Scientist: The target is a bacterial DUF64370 domain-containing protein: MPSQRSAIAALKKLEADREALDQRQRDLEEKAAIELGQMFLGTGIETFSKKGIRKAGELLGKLGEEEGLRRLEAARPAPAREPQTSAG

The starting design is a 68-residue minibinder: MSEEQRQELIAIKKKKIKLYGQELAVLAEALDEAVKAGDKKEADEVSRAQGRFNRGLEATKARLAQVE

Computed backbone of the complex, before any changes:
């Protein structure tokens, strides 16, 4: 019966379509990773261990941008440029 | 990443889930045909393919849940 050849051809086409989407996804993720890395260079976070970077990303991602930034800014030392003074 | 790029990634994962469903539907029909023909070897091969595609579907759903 010809339905076995039709089923094989249909499956092959669907797999090809899905594989094309996989490639597009990898391309987008690679570009996003490069852009993200460029945004972090020079901030100091590039000195974190790999485990530290991953944990920081997981925690901030869970909180969301607004809440994460709010908490980080609240924890920041009061004077950004003058944390210690000799004269008080 | 931009919101547009993130939405494109989400859309891609949803399309992959749809394609996996269509692939599994094709395999379900192929299994029925192999059983009707008494072709036990073909039925076993189709069943193994179903397992592989189900695992791909589950992995894709899990990744979508992480970003959605």
């Amino acid at each position: 019966m010809p339905s076995q050849r039709s089923a094989i051809a249909a499956l092959k086409k669907l797999e090809a379509d899905r594989e094309a989407l996989d490639q597009r996804q990898r391309d987008l993720e690679e570009k996003a990773a490069i852009e993200l890395g460029q945004m972090f260079l020079g901030t100091g976070i590039e000195t974190f261990s790999k485990k530290g970077i991953r944990k920081a990303g997981e925690l901030l991602g869970k909180l969301g941008e607004e809440e994460g930034l709010r908490r980080l800014e609240a924890a920041r030392p009061a004077p950004a440029r003058e944390p210690q003074t000799s004269a008080g | 990443m931009s919101e547009e790029q993130r939405q494109e990634l989400i859309a891609i994962k949803k399309k992959k889930i749809k394609l996996y469903g269509q692939e599994l539907a094709v395999l379900a029909e192929a299994l029925d045909e192999a059983v009707k023909a008494g072709d036990k070897k073909e039925a076993d091969e189709v069943s193994r393919a179903q397992g592989r595609f189900n695992r791909g579907l589950e992995a894709t759903k899990a990744r979508l849940a992480q970003v959605e």

How does it sit?

Colleague: Its first helix lies along a helical stretch of the target, covering the target's Leu11, Leu14, Leu21 and Leu28. Binder Glu8, Lys16 and Glu23 form salt bridges with target Arg24, Asp22 and Arg18, respectively, and the binder's second helix contributes Phe53. All the structures and outcomes here are computed, not measured.

Scientist: Taking that as the parent sequence, would V26L disrupt binding to the target?

Colleague: No, predicted binding looks undisturbed. Binder Val26, in the first helix, rests against target Ala7, while the longer leucine meets target Ala10 and Leu11 instead. One nonpolar contact seems to substitute for another, and the parent sequence stays as it is.

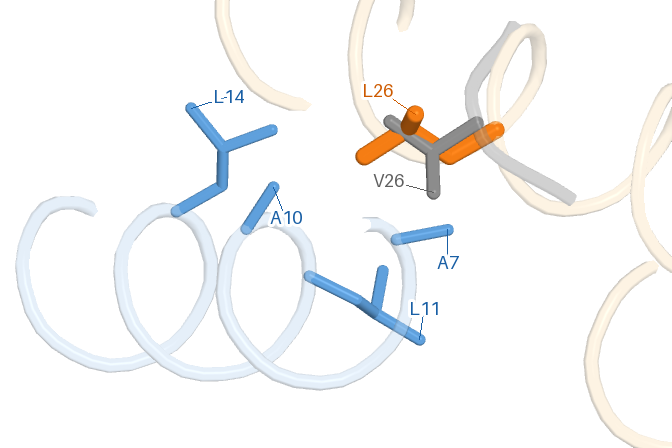
V26L near target Ala7, Ala10 and Leu11, with the old side chain gray, the new one orange and target residues blue. In every panel, a dashed line is a polar contact in that particular model; some don't hold up in repeat predictions, and the text doesn't count them.

Scientist: Would the binder bind better or worse after E42A?

Colleague: Neither, it is expected to be similar. Glu42, on the binder's second helix, only grazes target Gln4, so alanine probably has little to lose by making no lasting contact.

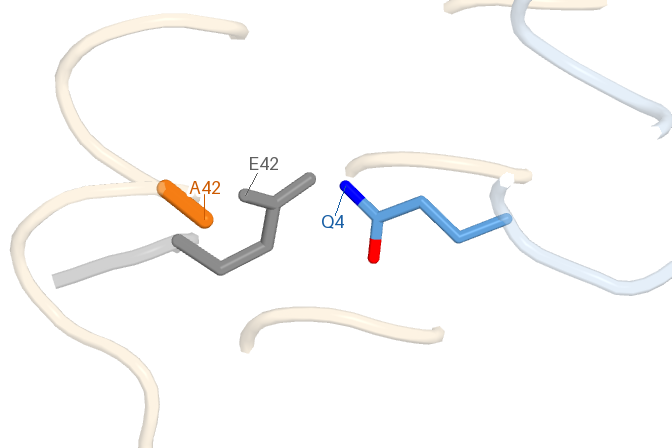
E42A beside target Gln4.

Scientist: Would E8I, E23D and E42N together make the binder better?

Colleague: Probably not; the prediction is far worse. This variant cannot be placed reliably on the target, so its contacts are unknown. Isoleucine cannot keep binder Glu8's salt bridge to target Arg24, and the shorter aspartate may reach target Arg18 poorly, but no single mutation can be blamed.

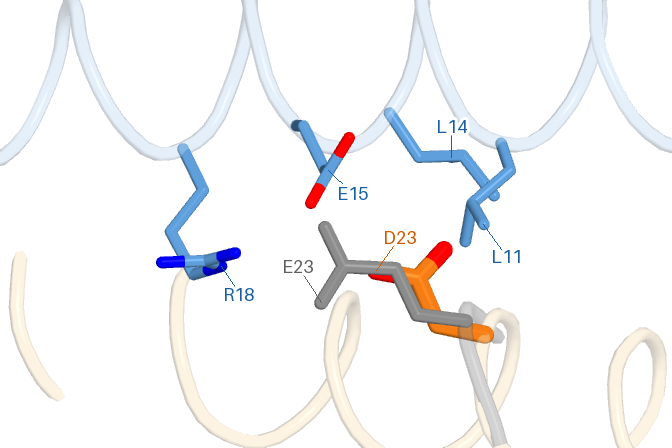
E23D laid onto the parent sequence's pose, near target Leu11, Leu14, Glu15 and Arg18.

Scientist: Would L19E disrupt binding?

Colleague: Yes, binding is predicted to weaken. Binder Leu19, midway along the first helix, lies against target Asp17 and Arg18. Glutamate hydrogen-bonds to that arginine's backbone but brings a negative charge close to the aspartate. Repulsion is a plausible cause, and binder Tyr20 also loses its hydrogen bond to target Arg18.

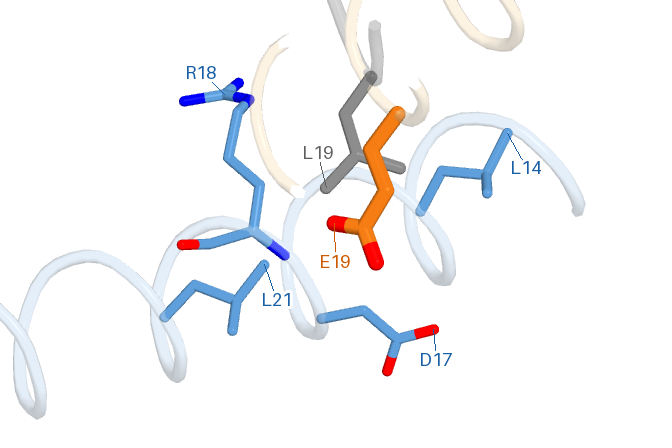
L19E beside target Asp17 and Arg18.

Scientist: Is binding better or worse after K13R?

Colleague: Neither, it is modelled as similar. Binder Lys13 hydrogen-bonds to target Gln25, whereas arginine forms a salt bridge with target Glu29, which loses its contact with binder Leu9. The exchanges appear to balance.

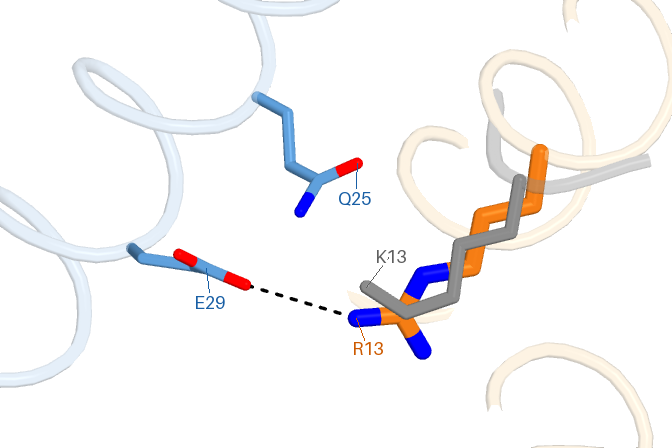
K13R with target Gln25 and Glu29.

Scientist: Would K15I, K16G and L19G improve the binder?

Colleague: Probably not; computed binding looks unchanged. Binder position 15 still touches target Leu21, but the glycines give up the salt bridge to target Asp22 and the packing against target Asp17 and Arg18. Contacts gained elsewhere may compensate: binder Gln5 meets target Leu28 and Ala32, and binder Val26 meets target Leu11.

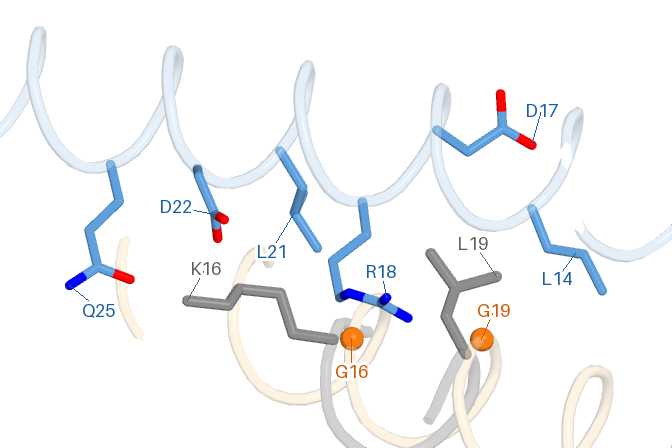
K16G and L19G facing target Asp17, Arg18, Leu21 and Asp22.

Scientist: Would E23I disrupt binding?

Colleague: No, binding is predicted to hold. Binder Glu23 lies across target Leu11, Leu14 and Glu15, with a hydrogen bond to the last one's backbone and a salt bridge to target Arg18. Isoleucine keeps only the leucine contacts. Its nonpolar surface may suit them well enough to offset the lost polar bonds.

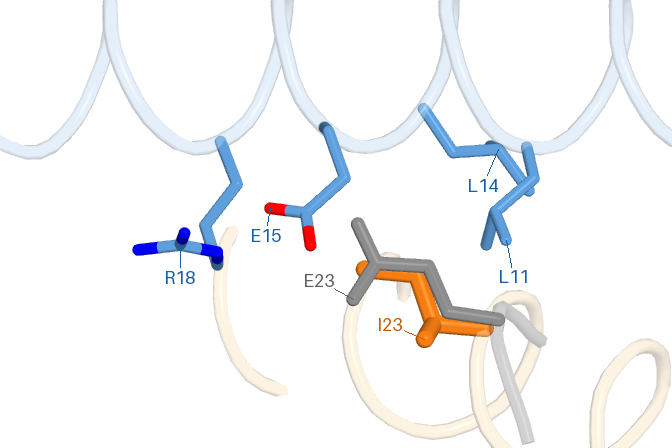
E23I among target Leu11, Leu14, Glu15 and Arg18.

Scientist: Would the binder do better or worse with E8D, L9Y and K15I?

Colleague: Far worse, the prediction says, with no dependable bound arrangement. Shortening binder Glu8 could strain its pairing with target Arg24, and tyrosine could crowd binder Leu9's place among target Gln25, Leu28 and Glu29. K15I is tolerated alongside the glycines, which casts suspicion on the other two mutations without separating them.

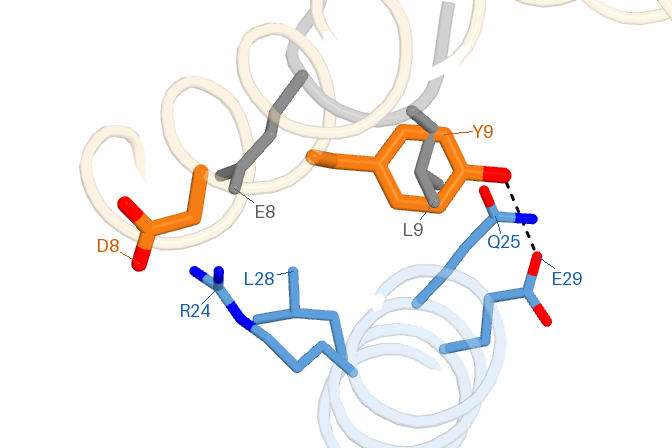
L9Y and E8D with target Arg24, Gln25, Leu28 and Glu29.

Scientist: Would A30L make the binder better?

Colleague: Probably, yes; predicted binding improves. Binder Ala30, late in the first helix, has no stable contact, while leucine reaches target Gln4, Ala7 and Ile8. Binder Leu27 also settles against target Leu11. The larger side chain likely extends the hydrophobic interface over surface that alanine cannot cover. A30L joins the parent sequence.

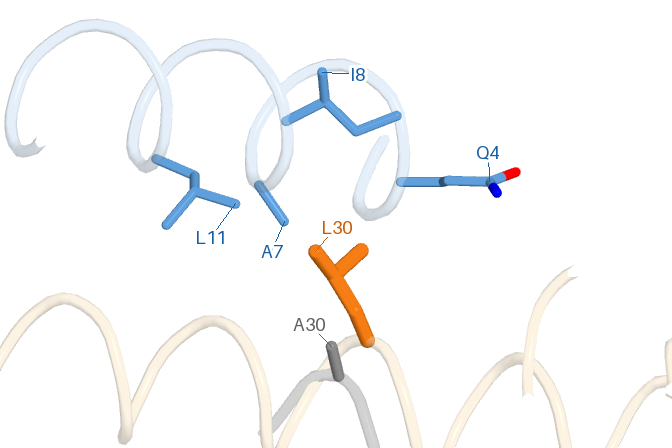
A30L near target Gln4, Ala7, Ile8 and Leu11.

Scientist: Would adding K15A, E33I and F53D disrupt binding?

Colleague: No, it enhances modelled binding. Binder position 15 only brushes target Leu21 either way. Binder Glu33 has no persistent contact in this parent sequence, but isoleucine leans on target Gln4. On the second helix, binder Phe53 trades packing on target Leu11 for an aspartate's salt bridge to target Arg18. Either new contact could help, even though binder Glu23 now sits near the like-charged target Glu15. All three mutations are carried forward.

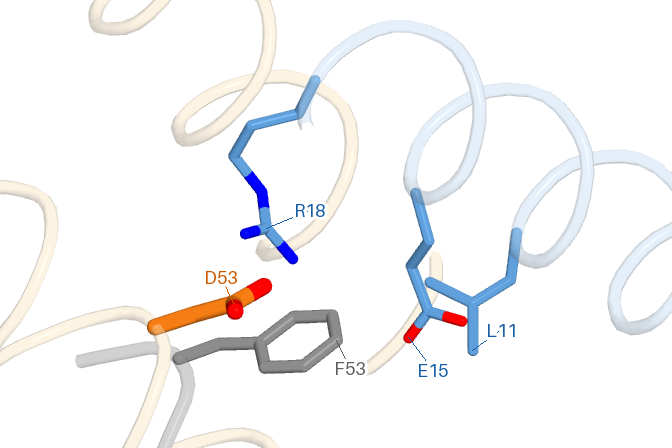
F53D with target Leu11, Glu15 and Arg18.

Scientist: Is binding then better or worse after D53N?

Colleague: Neither, it is expected to stay similar. Neutral asparagine loses binder Asp53's salt bridge and only skims target Arg18. That suggests the bridge alone does not account for the previous gain. The parent sequence keeps aspartate.

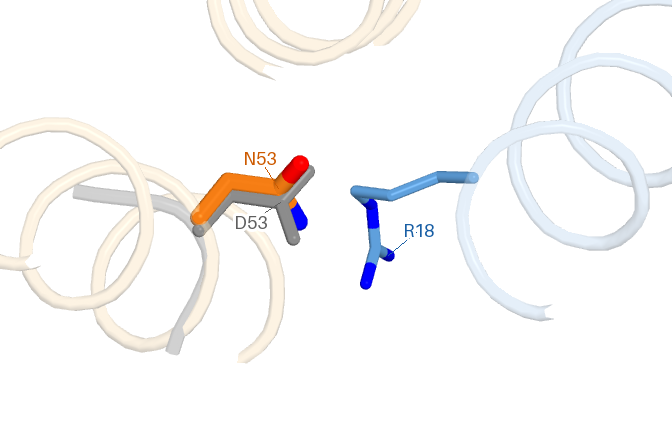
D53N beside target Arg18.

Scientist: Would L19V make the binder better?

Colleague: Probably not; the prediction looks unchanged. Binder Leu19 touches target Asp17 and Arg18, and the smaller valine touches target Leu14 and Arg18. Either nonpolar shape seems to fit.

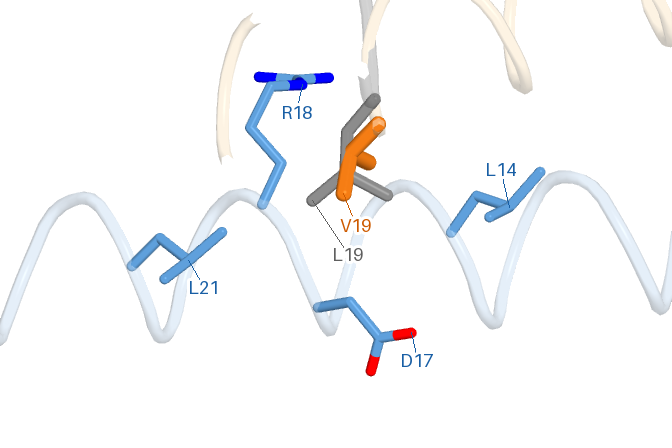
L19V near target Leu14, Asp17 and Arg18.

Scientist: Would K13L disrupt binding to the target?

Colleague: No, it is predicted to enhance binding. By now binder Lys13 has only glancing contact with target Gln25 and Glu29, and leucine scarcely meets that glutamine, so local packing doesn't explain the gain. However, Arg63 on the binder's second helix gains a salt bridge to target Glu29, so the benefit may be indirect. K13L enters the parent sequence.

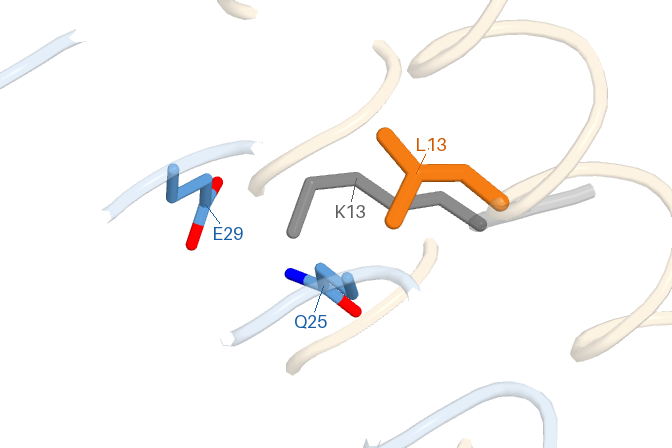
K13L with target Gln25 and Glu29.

Scientist: Would the binder bind better or worse after Y20F?

Colleague: Neither, computed binding is similar. In this parent sequence, binder Tyr20 rests on target Arg18 without a hydrogen bond. Phenylalanine does the same, so the hydroxyl appears dispensable.

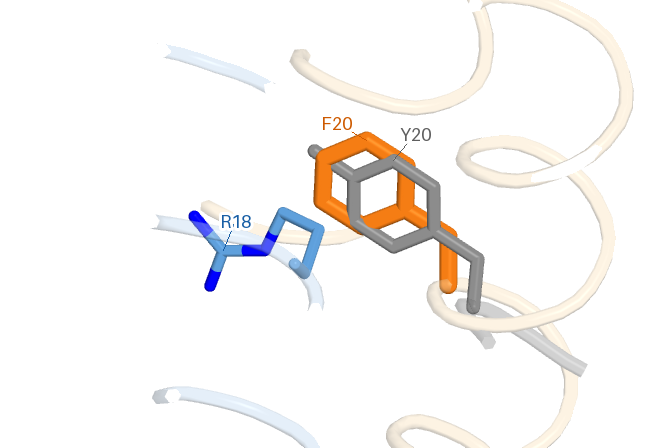
Y20F beside target Arg18.

Scientist: Would M1E, Q5L and A15L make it better?

Colleague: Probably not; it looks worse in the prediction. Met1, in the binder's opening loop, touches target Ala32, whereas glutamate sits near the negative target Glu35. Binder Gln5 contacts target Leu28 and hydrogen-bonds to that same Glu35, while leucine shifts to target Lys31 and Ala32. Binder position 15 remains marginal. Repulsion and the lost hydrogen bond could both contribute.

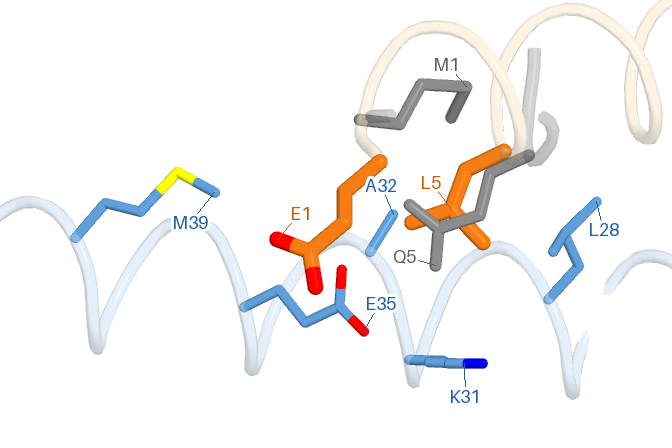
Q5L and M1E near target Leu28, Lys31, Ala32 and Glu35.

Scientist: Would L9F, L27F and R63V disrupt binding?

Colleague: Yes, modelled binding is weaker. The phenylalanines keep the leucines' partners: target Gln25, Leu28 and Glu29 for binder position 9, and target Leu11 for position 27. Valine loses binder Arg63's salt bridge to target Glu29. That loss may matter, or the rigid rings may fit less comfortably; this variant cannot tell us which.

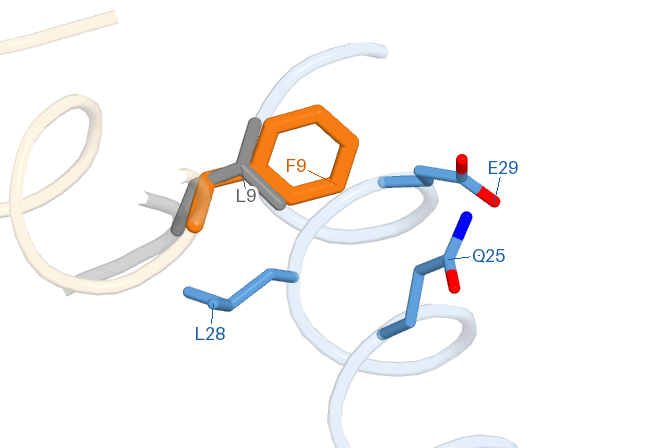
L9F among target Gln25, Leu28 and Glu29.

Scientist: Is binding better or worse with L19R?

Colleague: Neither, it is predicted to be similar. Arginine lies against target Asp17 and Arg18 as binder Leu19 does, perhaps using its long hydrocarbon stem. Unlike glutamate, it brings no negative charge toward that aspartate.

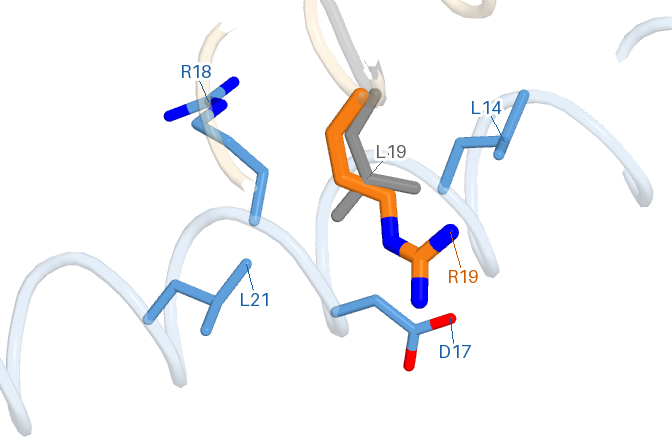
L19R beside target Asp17 and Arg18.

Scientist: Would L9E, A15Y and L30Y make the binder better?

Colleague: Probably not; computed binding is worse. Glutamate at binder position 9 loses leucine's contact with target Gln25 and puts a like charge beside target Glu29. Binder Tyr15 rests on target Leu21, and binder Tyr30 keeps target Ala7 and Ile8 while adding target Leu11 and a hydrogen bond to target Gln4. Repulsion may outweigh those additions, though the tyrosines' bulk could also cost something.

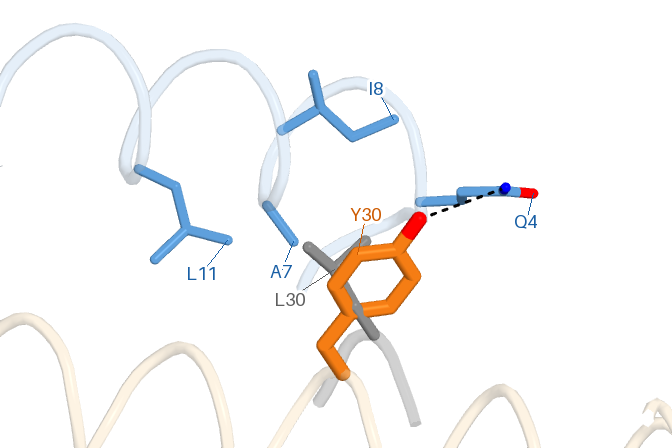
L30Y near target Gln4, Ala7, Ile8 and Leu11.

Scientist: Which design is best overall?

Colleague: The one carrying K13L, K15A, A30L, E33I and F53D. It is predicted to bind far better than the start, with a confidently modelled interface: MSEEQRQELIAILKAKIKLYGQELAVLAELLDIAVKAGDKKEADEVSRAQGRDNRGLEATKARLAQVE

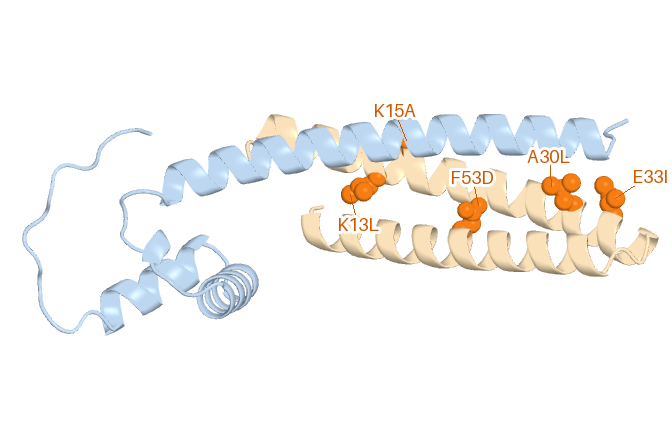
The final complex, with the target pale blue, the binder pale orange and side chains that differ from the start as orange spheres.

Scientist: So what does this target want from a binder?

Colleague: The predictions favor a long, largely nonpolar helical face. Binder Leu9 and Ile12 cover the target from Leu21 to Glu29, while binder Val26, Leu27, Leu30 and Ile33 cover it from Gln4 to Leu11. Leucine is favored at binder positions 30 and 13, each supported by a single mutation, although position 13 hardly touches the target.

Around that face, the favored design pairs opposite charges: binder Glu8 with target Arg24, binder Lys16 with target Asp22, binder Glu23 and Asp53 with target Arg18, and binder Arg63 with target Glu29. The bridges from positions 16, 23 and 53 each look expendable, and binder position 19 accepts leucine, valine or arginine.

The predictions disfavor acidic side chains at binder position 19, beside target Asp17, and possibly at positions 1 and 9, near target Glu35 and Glu29. They also lean toward keeping binder Gln5, Glu8 and Arg63 and avoiding aromatic rings at position 9, though that advice rests on variants with several mutations at once.